Designing a minibinder against the response regulator Rcp1

How can a small protein cover greasy side chains without stranding the polar groups between them? The site on the bacterial response regulator Rcp1 poses this problem: its helices and strands present aromatic rings, aliphatic groups, carboxylates and backbone amides side by side. Every structure and binding effect described here is predicted by computation, and none is measured.

Target sequence: MNSRPLRILLADDNTAHAKLVMRIFADHRLTNTVEHVTDGEATLDYLLHRCEFRNAPDYPLPDAVLLDLNLPKIDGLNVLKSIRETDRLRRLPVIILSTSNATTDVTRAYELGANSYLVKPTDFEQFSQMINDLGDFWLHWNRSPWATP

Starting binder, 65 residues: MDEELLEKALKIVLKNYNLSEETLKKAKSAAQEVFEELIKDPDFDPAKLFDAVSQTVYKIYRESQ

A model of the two together, with the target as the first chain:
């Protein structure tokens, strides 16, 4: 065990998808490191330590955000824009995880500063494999330039 | 093996796009070059690789449009 647990903020209102992602990361021993929010307002409240997340020691900033585009209240592209416009969050890794493969969504996400755009497979086995493979990249995240100033 | 990480990153990222065979070869070749530069860095980080592959494939995709 040569690295600290990663902290991931999962912003997704689809309960089945969120449970799958959290279960896969639990198999990578990341269970205590996935925080789940279900709309864009809660996502920004978490990252800015507002409202129910105002007690910052209870809600440390994540090492990365998995961000769905189709969020209630504030959609994912506007959440991303707000993150990149906030000085202390500007370099926070944001990976879009969306059912949309539309060229306009992909292009807008990258123009707004997304680190990656991933299309959720419709098949849950393929979705599980994608999340599992993604988790392998983060097993040794503690050397990330974002995490170490 | 570090090359396993490149293959995993490409597998994940390339699913986003419906690339012609020619553009796909360009994307894989460009990603390989980026990978080879990144592994020379003593501060190599799998998250940097994933980000770099994502950005590289997107750039090739945009140039093909």
């Amino acid at each position: 065990m040569n690295s600290r647990p990663l902290r991931i903020l999962l912003a997704d209102d689809n309960t089945a998808h969120a449970k799958l992602v959290m279960r896969i990361f639990a198999d990578h021993r990341l269970t205590n490191t996935v925080e789940h929010v279900t709309d864009g307002e809660a996502t920004l409240d978490y990252l800015l330590h507002r409202c129910e997340f105002r007690n910052a020691p209870d809600y440390p900033l994540p090492d990365a955000v998995l961000l769905d585009l189709n969020l209630p209240k504030i959609d994912g592209l506007n959440v991303l824009k707000s993150i990149r416009e906030t000085d202390r969050l500007r370099r926070l890794p944001v990976i879009i995880l969306s059912t949309s493969n539309a060229t306009t969504d992909v292009t807008r996400a990258y123009e707004l500063g997304a680190n990656s755009y991933l299309v959720k497979p419709t098949d849950f086995e393929q979705f599980s494999q994608m999340i599992n493979d993604l988790g392998d990249f983060w097993l040794h995240w503690n050397r990330s330039p974002w995490a170490t100033p | 093996m570090d090359e396993e990480l490149l293959e995993k990153a490409l597998k994940i990222v390339l699913k986003n796009y419906n690339l012609s065979e020619e553009t796909l070869k360009k994307a894989k070749s460009a990603a390989q070059e980026v990978f080879e530069e990144l592994i020379k860095d003593p501060d190599f980080d799998p998250a940097k690789l994933f980000d770099a592959v994502s950005q590289t494939v997107y750039k090739i995709y945009r140039e093909s449009q």

Helices 1 and 3 of the binder face the site. Each candidate makes replacements in the working design, the best binder so far, and is compared with it. Residues belong to the binder unless identified as the target's.

1. Problem: In helix 3, Phe50 rests on the target's Ser116, Leu118, Leu134 and Phe137, while Ser54 hydrogen-bonds to that same serine. What does Phe50→Tyr + Ser54→Lys do? Solution: The pair is predicted to be severely damaging, and no reliable binding pose emerges. An added hydroxyl and a long, charged side chain may overcrowd the interface, though their effects cannot be separated here.

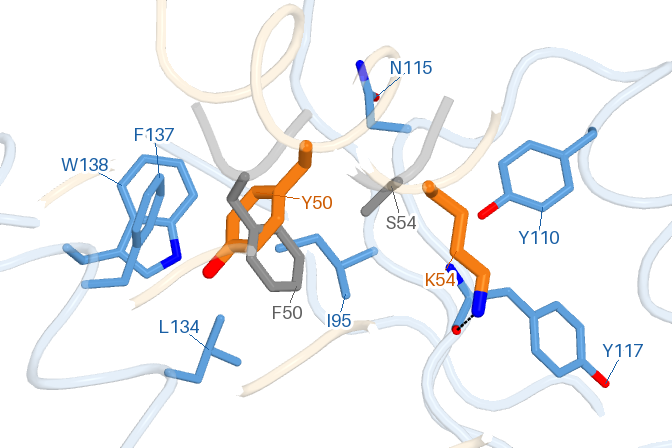
Phe50→Tyr + Ser54→Lys near target Ile95, Tyr110, Leu134 and Phe137, with old side chains gray, new ones orange and target residues blue. Dashes in these pictures mark polar contacts in a single prediction; a bond that most other predictions lack is treated as absent in the text.

2. Problem: Lys8 in helix 1 forms a salt bridge with target Asp136 and touches Phe137; Asp51 in helix 3 hydrogen-bonds to target Asn115. How does Lys8→Met + Asp51→Asn fare? Solution: It is predicted to be tolerated, without gain. Met8 lies against target Asp136, Phe137 and His140, and Asn51 touches Asn115 without the hydrogen bond. Lys15 finds a salt bridge to target Asp133, perhaps offsetting this and other losses.

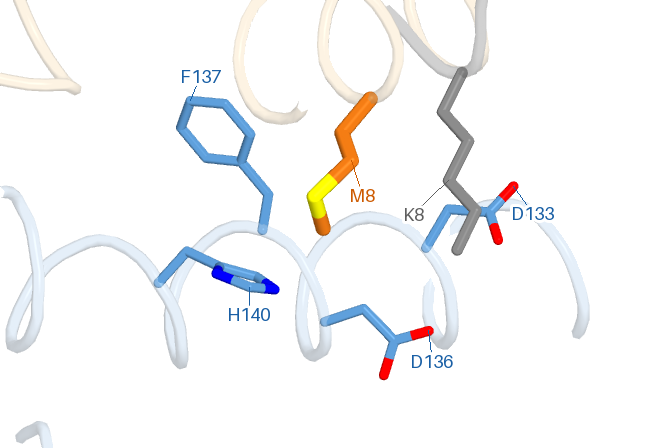
Lys8→Met beside target Asp133, Asp136, Phe137 and His140.

3. Problem: Near opposite ends of helix 3, Pro46 touches target Phe137, and Tyr58 covers target Val106, Thr107 and Tyr110. What follows from Pro46→Tyr + Tyr58→Trp? Solution: The candidate scores level with the working design. Tyr46 extends its reach to target Trp138 and Trp141, while Trp58 gives up Thr107, so gain and loss may cancel.

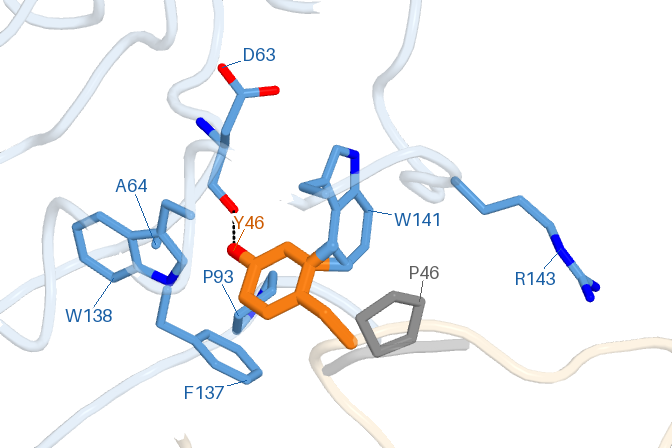
Pro46→Tyr near target Phe137, Trp138 and Trp141, with the old binder overlaid on the new pose.

4. Problem: Asn16, at the end of helix 1, hydrogen-bonds to the backbone of target Tyr117 and Val119. Tyr17, in the following loop, grazes target Val106 and Tyr110. What about Asn16→Leu + Tyr17→Trp? Solution: Little change in binding is expected. Both new residues meet target Val106, which Tyr58 releases, and Leu16 also touches target Tyr117. Nonpolar contact apparently compensates for the lost hydrogen bonds.

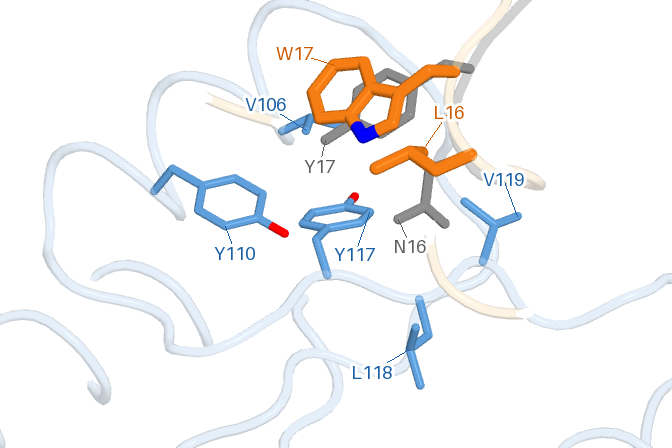
Asn16→Leu + Tyr17→Trp with target Val106, Tyr110, Tyr117 and Val119.

5. Problem: Pro46 adjoins target Phe137, and Ser54 sits against target Ser116. How does the interface respond to Pro46→Asn + Ser54→Tyr? Solution: This candidate scores far below the working design and yields no trustworthy pose. As in candidate 1, enlarging position 54 is a suspect, but Asn46 could share the blame.

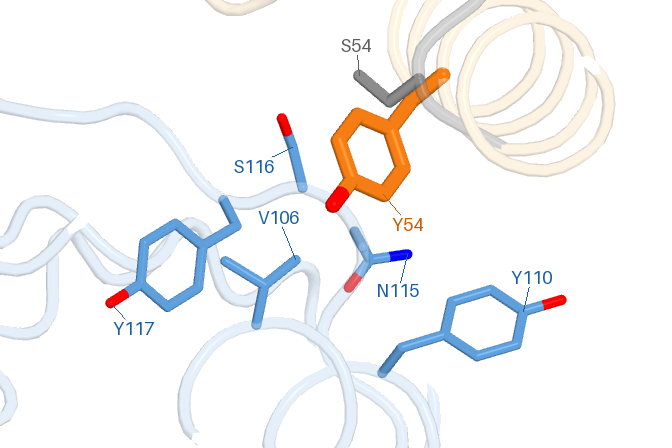
Ser54→Tyr near target Tyr110, Asn115, Ser116 and Tyr117.

6. Problem: The ring of Tyr58 spans target Val106, Thr107 and Tyr110. What is the effect of Tyr58→Lys? Solution: It is expected to hurt binding, and the pose becomes uncertain. Since tryptophan was accepted in candidate 3, this patch probably favors a broad ring over a flexible, charged chain.

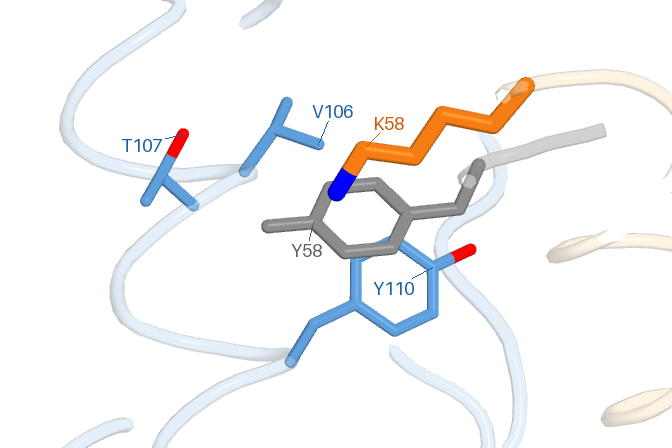
Tyr58→Lys opposite target Val106, Thr107 and Tyr110.

7. Problem: Neither Asp2 nor Lys15, both in helix 1, makes lasting contact with the target. Where does Asp2→Arg + Lys15→Arg lead? Solution: The pair is predicted to be advantageous and enters the working design. Arg2 remains free, Arg15 only brushes target Pro121, Gln126 and Met130, and Lys8 leaves target Phe137. These contacts do not explain the gain.

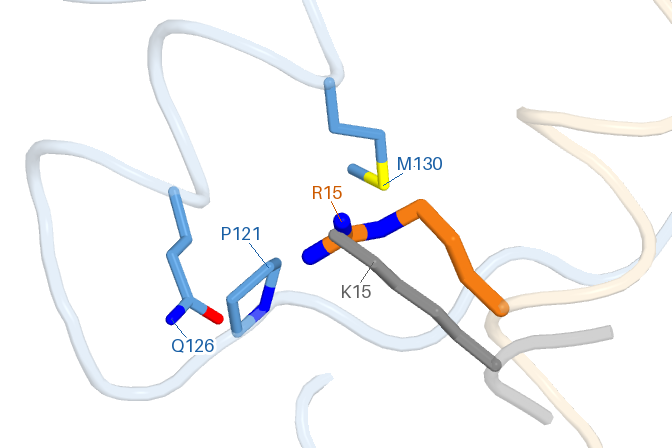
Lys15→Arg near target Pro121, Gln126 and Met130.

8. Problem: In helix 1, Leu5 leans on target Phe137, and Lys8 pairs with target Asp136. What does Leu5→Phe + Lys8→Arg bring? Solution: It scores below the working design. Phe5 keeps the same partner, and Arg8 bridges target Asp133 and Asp136. However, the binder shifts: Lys11 loses its salt bridge to target Asp133, and Pro46 leaves target Phe137. The added bulk may displace existing contacts.

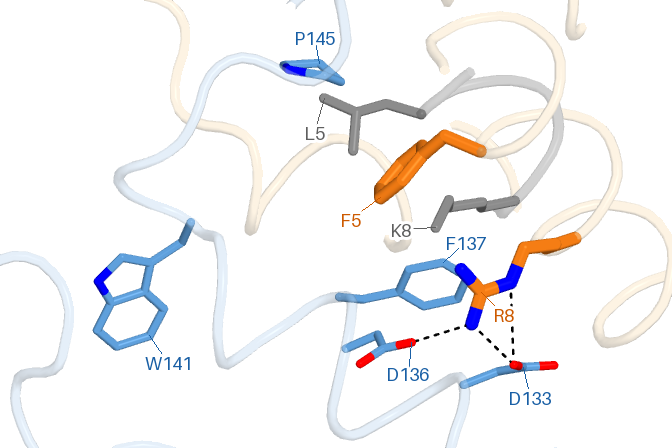
Leu5→Phe + Lys8→Arg beside target Asp133, Asp136, Phe137 and Trp141.

9. Problem: Pro46 now touches target Phe137 and Trp141. How does Pro46→Ala compare? Solution: It is expected to help binding and is carried forward. Ala46 retains both partners, and Ile12 gains contact with target Phe137. Alanine may let the helices settle better, although candidate 3 suggests that smallness is not required here.

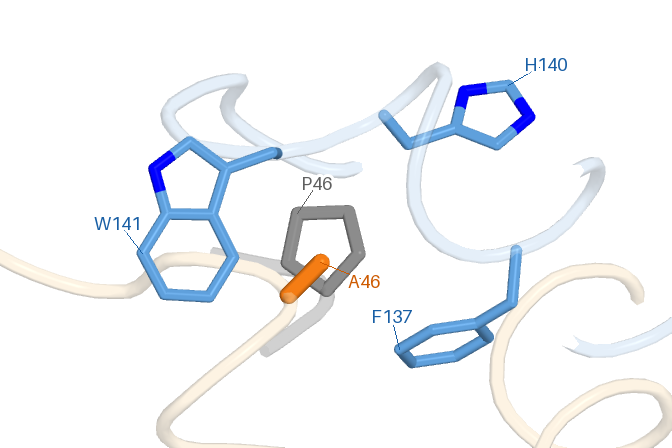
Pro46→Ala against target Phe137, His140 and Trp141.

10. Problem: Phe50 now nestles among target Ile95, Ser116, Leu134 and Phe137. What does Phe50→Tyr do alone? Solution: The replacement is predicted to be damaging. Tyr50 hydrogen-bonds to target Ser116 and reaches Trp141 but loses Leu134, while Ser54 gains hydrogen bonds to target Tyr110 and the Asn115 backbone. The extra polar bonds apparently do not repay disturbing a greasy pocket.

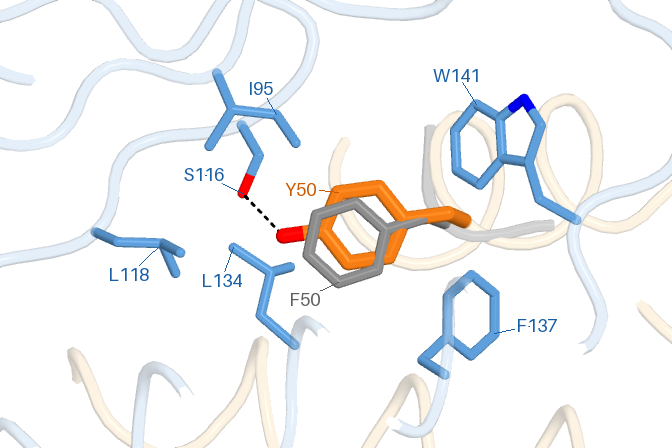
Phe50→Tyr among target Ile95, Ser116, Leu134 and Phe137.

11. Problem: The loop residue Tyr17 makes only glancing contact with target Val106 and Tyr110. What happens with Tyr17→Glu? Solution: The candidate scores below the working design. Glu17 finds no stable partner, and Asn16 loses its hydrogen bond to the target's Tyr117 backbone. A ring here, whether tyrosine or the tryptophan of candidate 4, may support the loop.

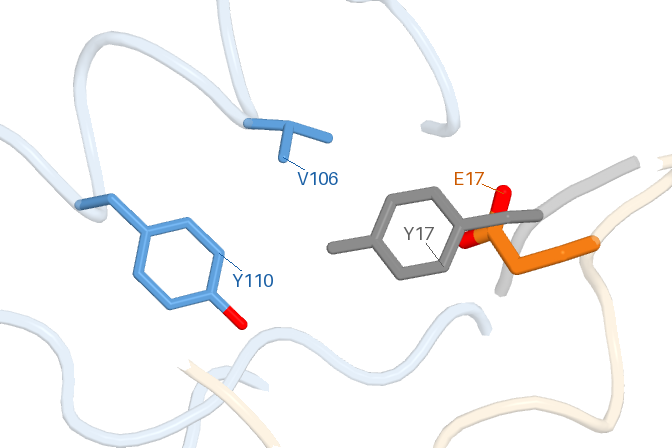
Tyr17→Glu near target Val106 and Tyr110.

12. Problem: Phe44, in the loop before helix 3, has no regular target partner, while Phe50 occupies the pocket by target Ile95 and Leu134. How does Phe44→Met + Phe50→Tyr perform? Solution: The combination is expected to hurt binding. Met44 reaches target Trp146, but Tyr50, again bonded to target Ser116, loses both Ile95 and Leu134. Given candidate 10, the tyrosine is the likelier cause.

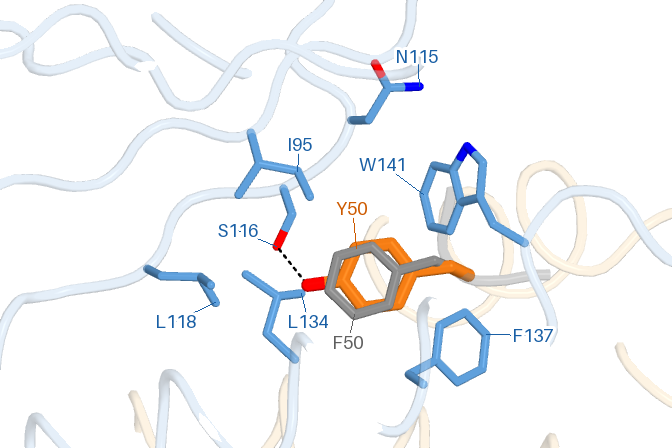
Phe50→Tyr with target Ile95, Ser116, Leu118, Leu134 and Phe137.

13. Problem: Asn16 bonds to the backbone of target Tyr117 and Val119 and touches Leu118; Asp51 bonds to target Asn115. What comes of Asn16→Ser + Asp51→Thr? Solution: This candidate scores above the working design and replaces it. Ser16 lies against target Leu118 and Val119, keeping only the Val119 hydrogen bond, and Thr51 preserves the bond to target Asn115. Gln55 loses its bond to the target's Ala114 backbone. A closer fit or a smaller cost of burying charge could account for the gain; neither replacement is tested alone.

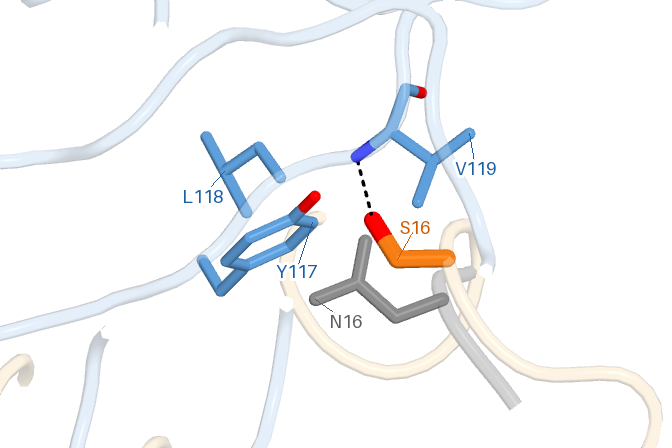
Asn16→Ser alongside target Tyr117, Leu118 and Val119.

14. Problem: Leu5 contacts target Phe137, and Ser16 touches target Leu118 and bonds to the Val119 backbone. What is the result of Leu5→Met + Ser16→His? Solution: The pair is predicted to be damaging. Met5 adds target His140 and Trp141, but His16 keeps only nonbonded contact with target Val119, and Tyr61 loses its hydrogen bond to target Thr103. The lost bonds may outweigh the wider packing.

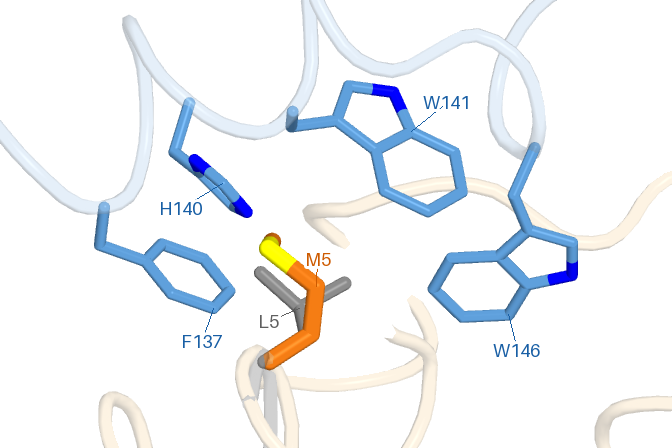
Leu5→Met near target Phe137, His140, Trp141 and Trp146.

15. Problem: Late in helix 3, Arg62 hydrogen-bonds to target Thr107. What does Arg62→Ser change? Solution: It is predicted to be tolerated, but brings no gain and is not kept. Ser62 makes no lasting contact, while Lys8 picks up target His140. The lost bond, at the rim of the interface, probably contributes little.

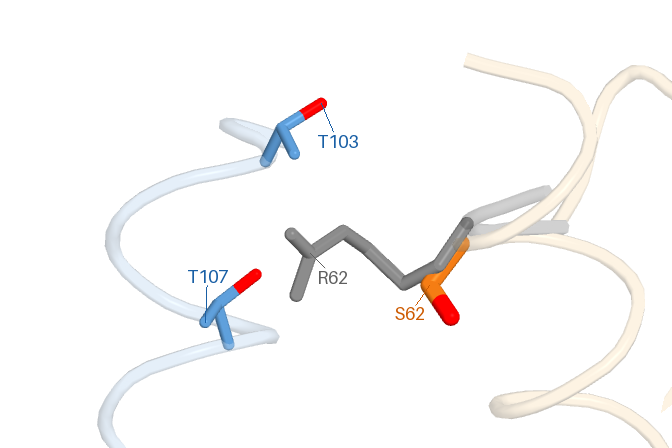
Arg62→Ser opposite target Thr103 and Thr107.

16. Problem: In helix 3, Ala47 currently lacks a steady partner, and Gln55 rests on target Tyr110. How does Ala47→Glu + Gln55→His turn out? Solution: The pair is expected to help binding and joins the working design. Glu47 lies against target Pro93 and Trp141 and hydrogen-bonds to Asn115. His55 keeps target Tyr110 and restores the bond to the Ala114 backbone. Both combine packing with a polar bond, so either could drive the gain.

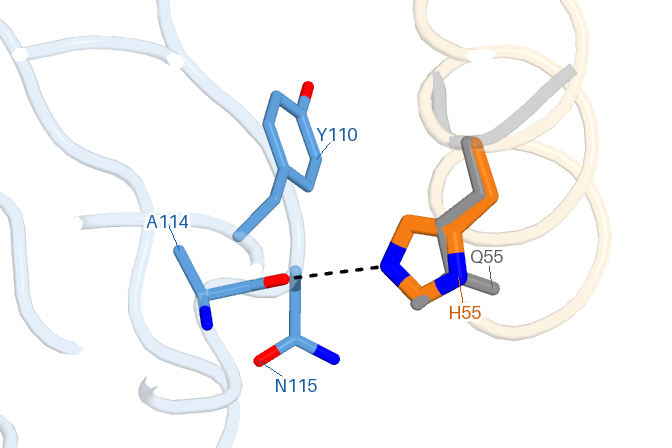
Gln55→His beside target Tyr110, Ala114 and Asn115.

17. Problem: Among the loop residues, Asn18 has no consistent target contact, and Asp45 skims target Trp141 and Arg143. What does Asn18→Val + Asp45→Ser do? Solution: The candidate scores about even with the working design, which stays. Val18 remains unengaged, Ser45 only brushes target Trp141, and Arg62 releases target Thr107. These contacts seem too peripheral to matter much.

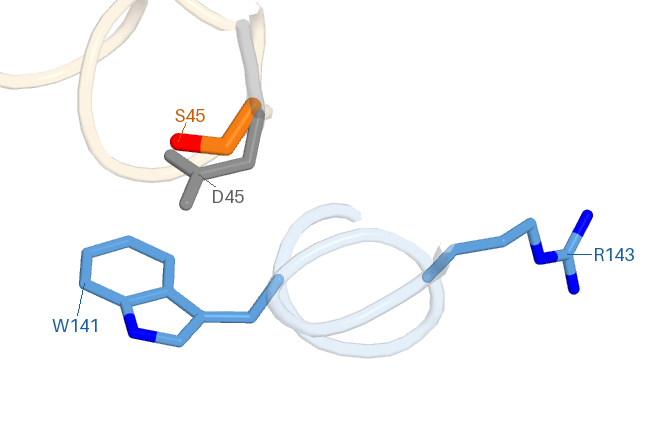
Asp45→Ser near target Trp141 and Arg143.

18. Problem: Ser54 bonds to target Ser116, while His55 touches target Tyr110 and bonds to the Ala114 backbone. What follows from Ser54→Tyr + His55→Trp? Solution: The pair is predicted to be heavily damaging. Tyr54 spreads over target Ser116, Tyr117 and Leu118, bonding to the Tyr117 backbone, and Trp55 keeps only Tyr110. Phe50 loses target Ile95 and Leu134, and Tyr58 loses target Thr107. The large rings may prop helix 3 away from its seat.

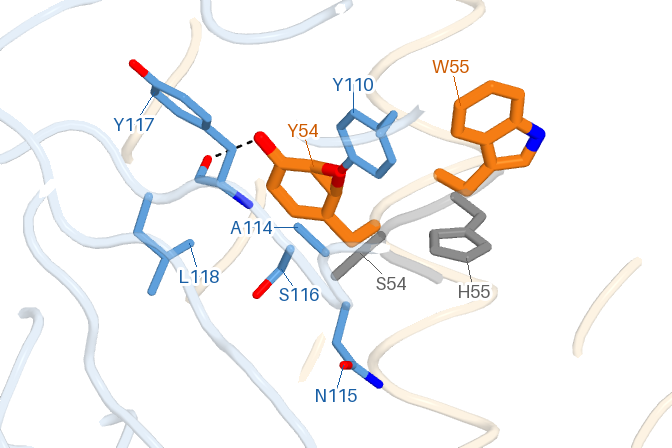
Ser54→Tyr + His55→Trp with target Tyr110, Ala114, Ser116, Tyr117 and Leu118.

19. Problem: Asn18 sits in its loop without a target partner. What does Asn18→Val do alone? Solution: It is predicted to be tolerated, with no benefit, and is not kept. Val18 also stays clear of the target, which probably explains the indifference.

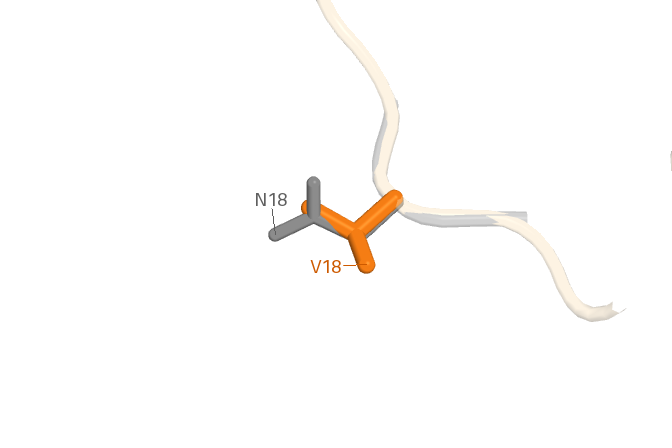
Asn18→Val, with no target residue near enough to draw.

The best design is candidate 16, which scores far above the start and has a confidently predicted interface. It carries Asp2→Arg + Lys15→Arg + Asn16→Ser + Pro46→Ala + Ala47→Glu + Asp51→Thr + Gln55→His.

Final binder: MREELLEKALKIVLRSYNLSEETLKKAKSAAQEVFEELIKDPDFDAEKLFTAVSHTVYKIYRESQ

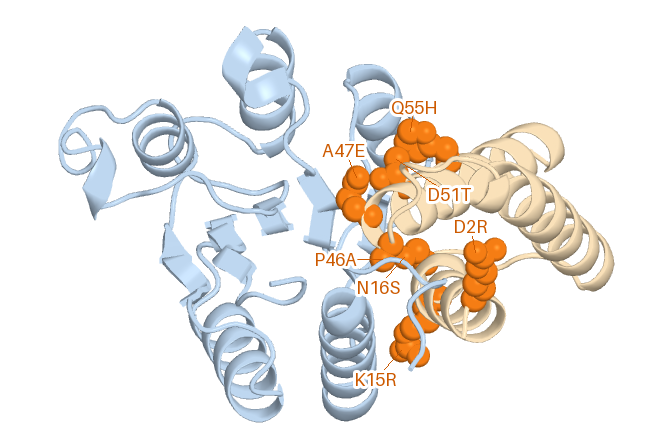
The whole final complex, with the target pale blue, the binder pale orange and side chains that differ from the start as orange spheres.

What does Rcp1 want from a binder? The predictions favor a nonpolar center, with Phe50 seated among target Ile95, Leu118, Leu134 and Phe137, and with Leu5, Ala9, Ile12 and Ala46 gathered around target Phe137. They also favor an aromatic ring at position 58, over target Val106 and Tyr110, and probably another at 17.

Along the target's strand and adjoining loop, the preferred hydrogen-bonding set is Ser16, Glu47, Thr51, Ser54 and His55, although these were only tested in pairs. Lys8 and Lys11 complement target Asp136 and Asp133, and arginines at 2 and 15 are favored together for unclear reasons. Positions 18, 45 and 62 appear permissive.

The predictions argue against a hydroxyl on the ring at 50, lysine at 58, glutamate at 17 and bulk at 54, where every candidate with a larger residue scores far lower. New contacts are of doubtful value when they unseat the nonpolar center.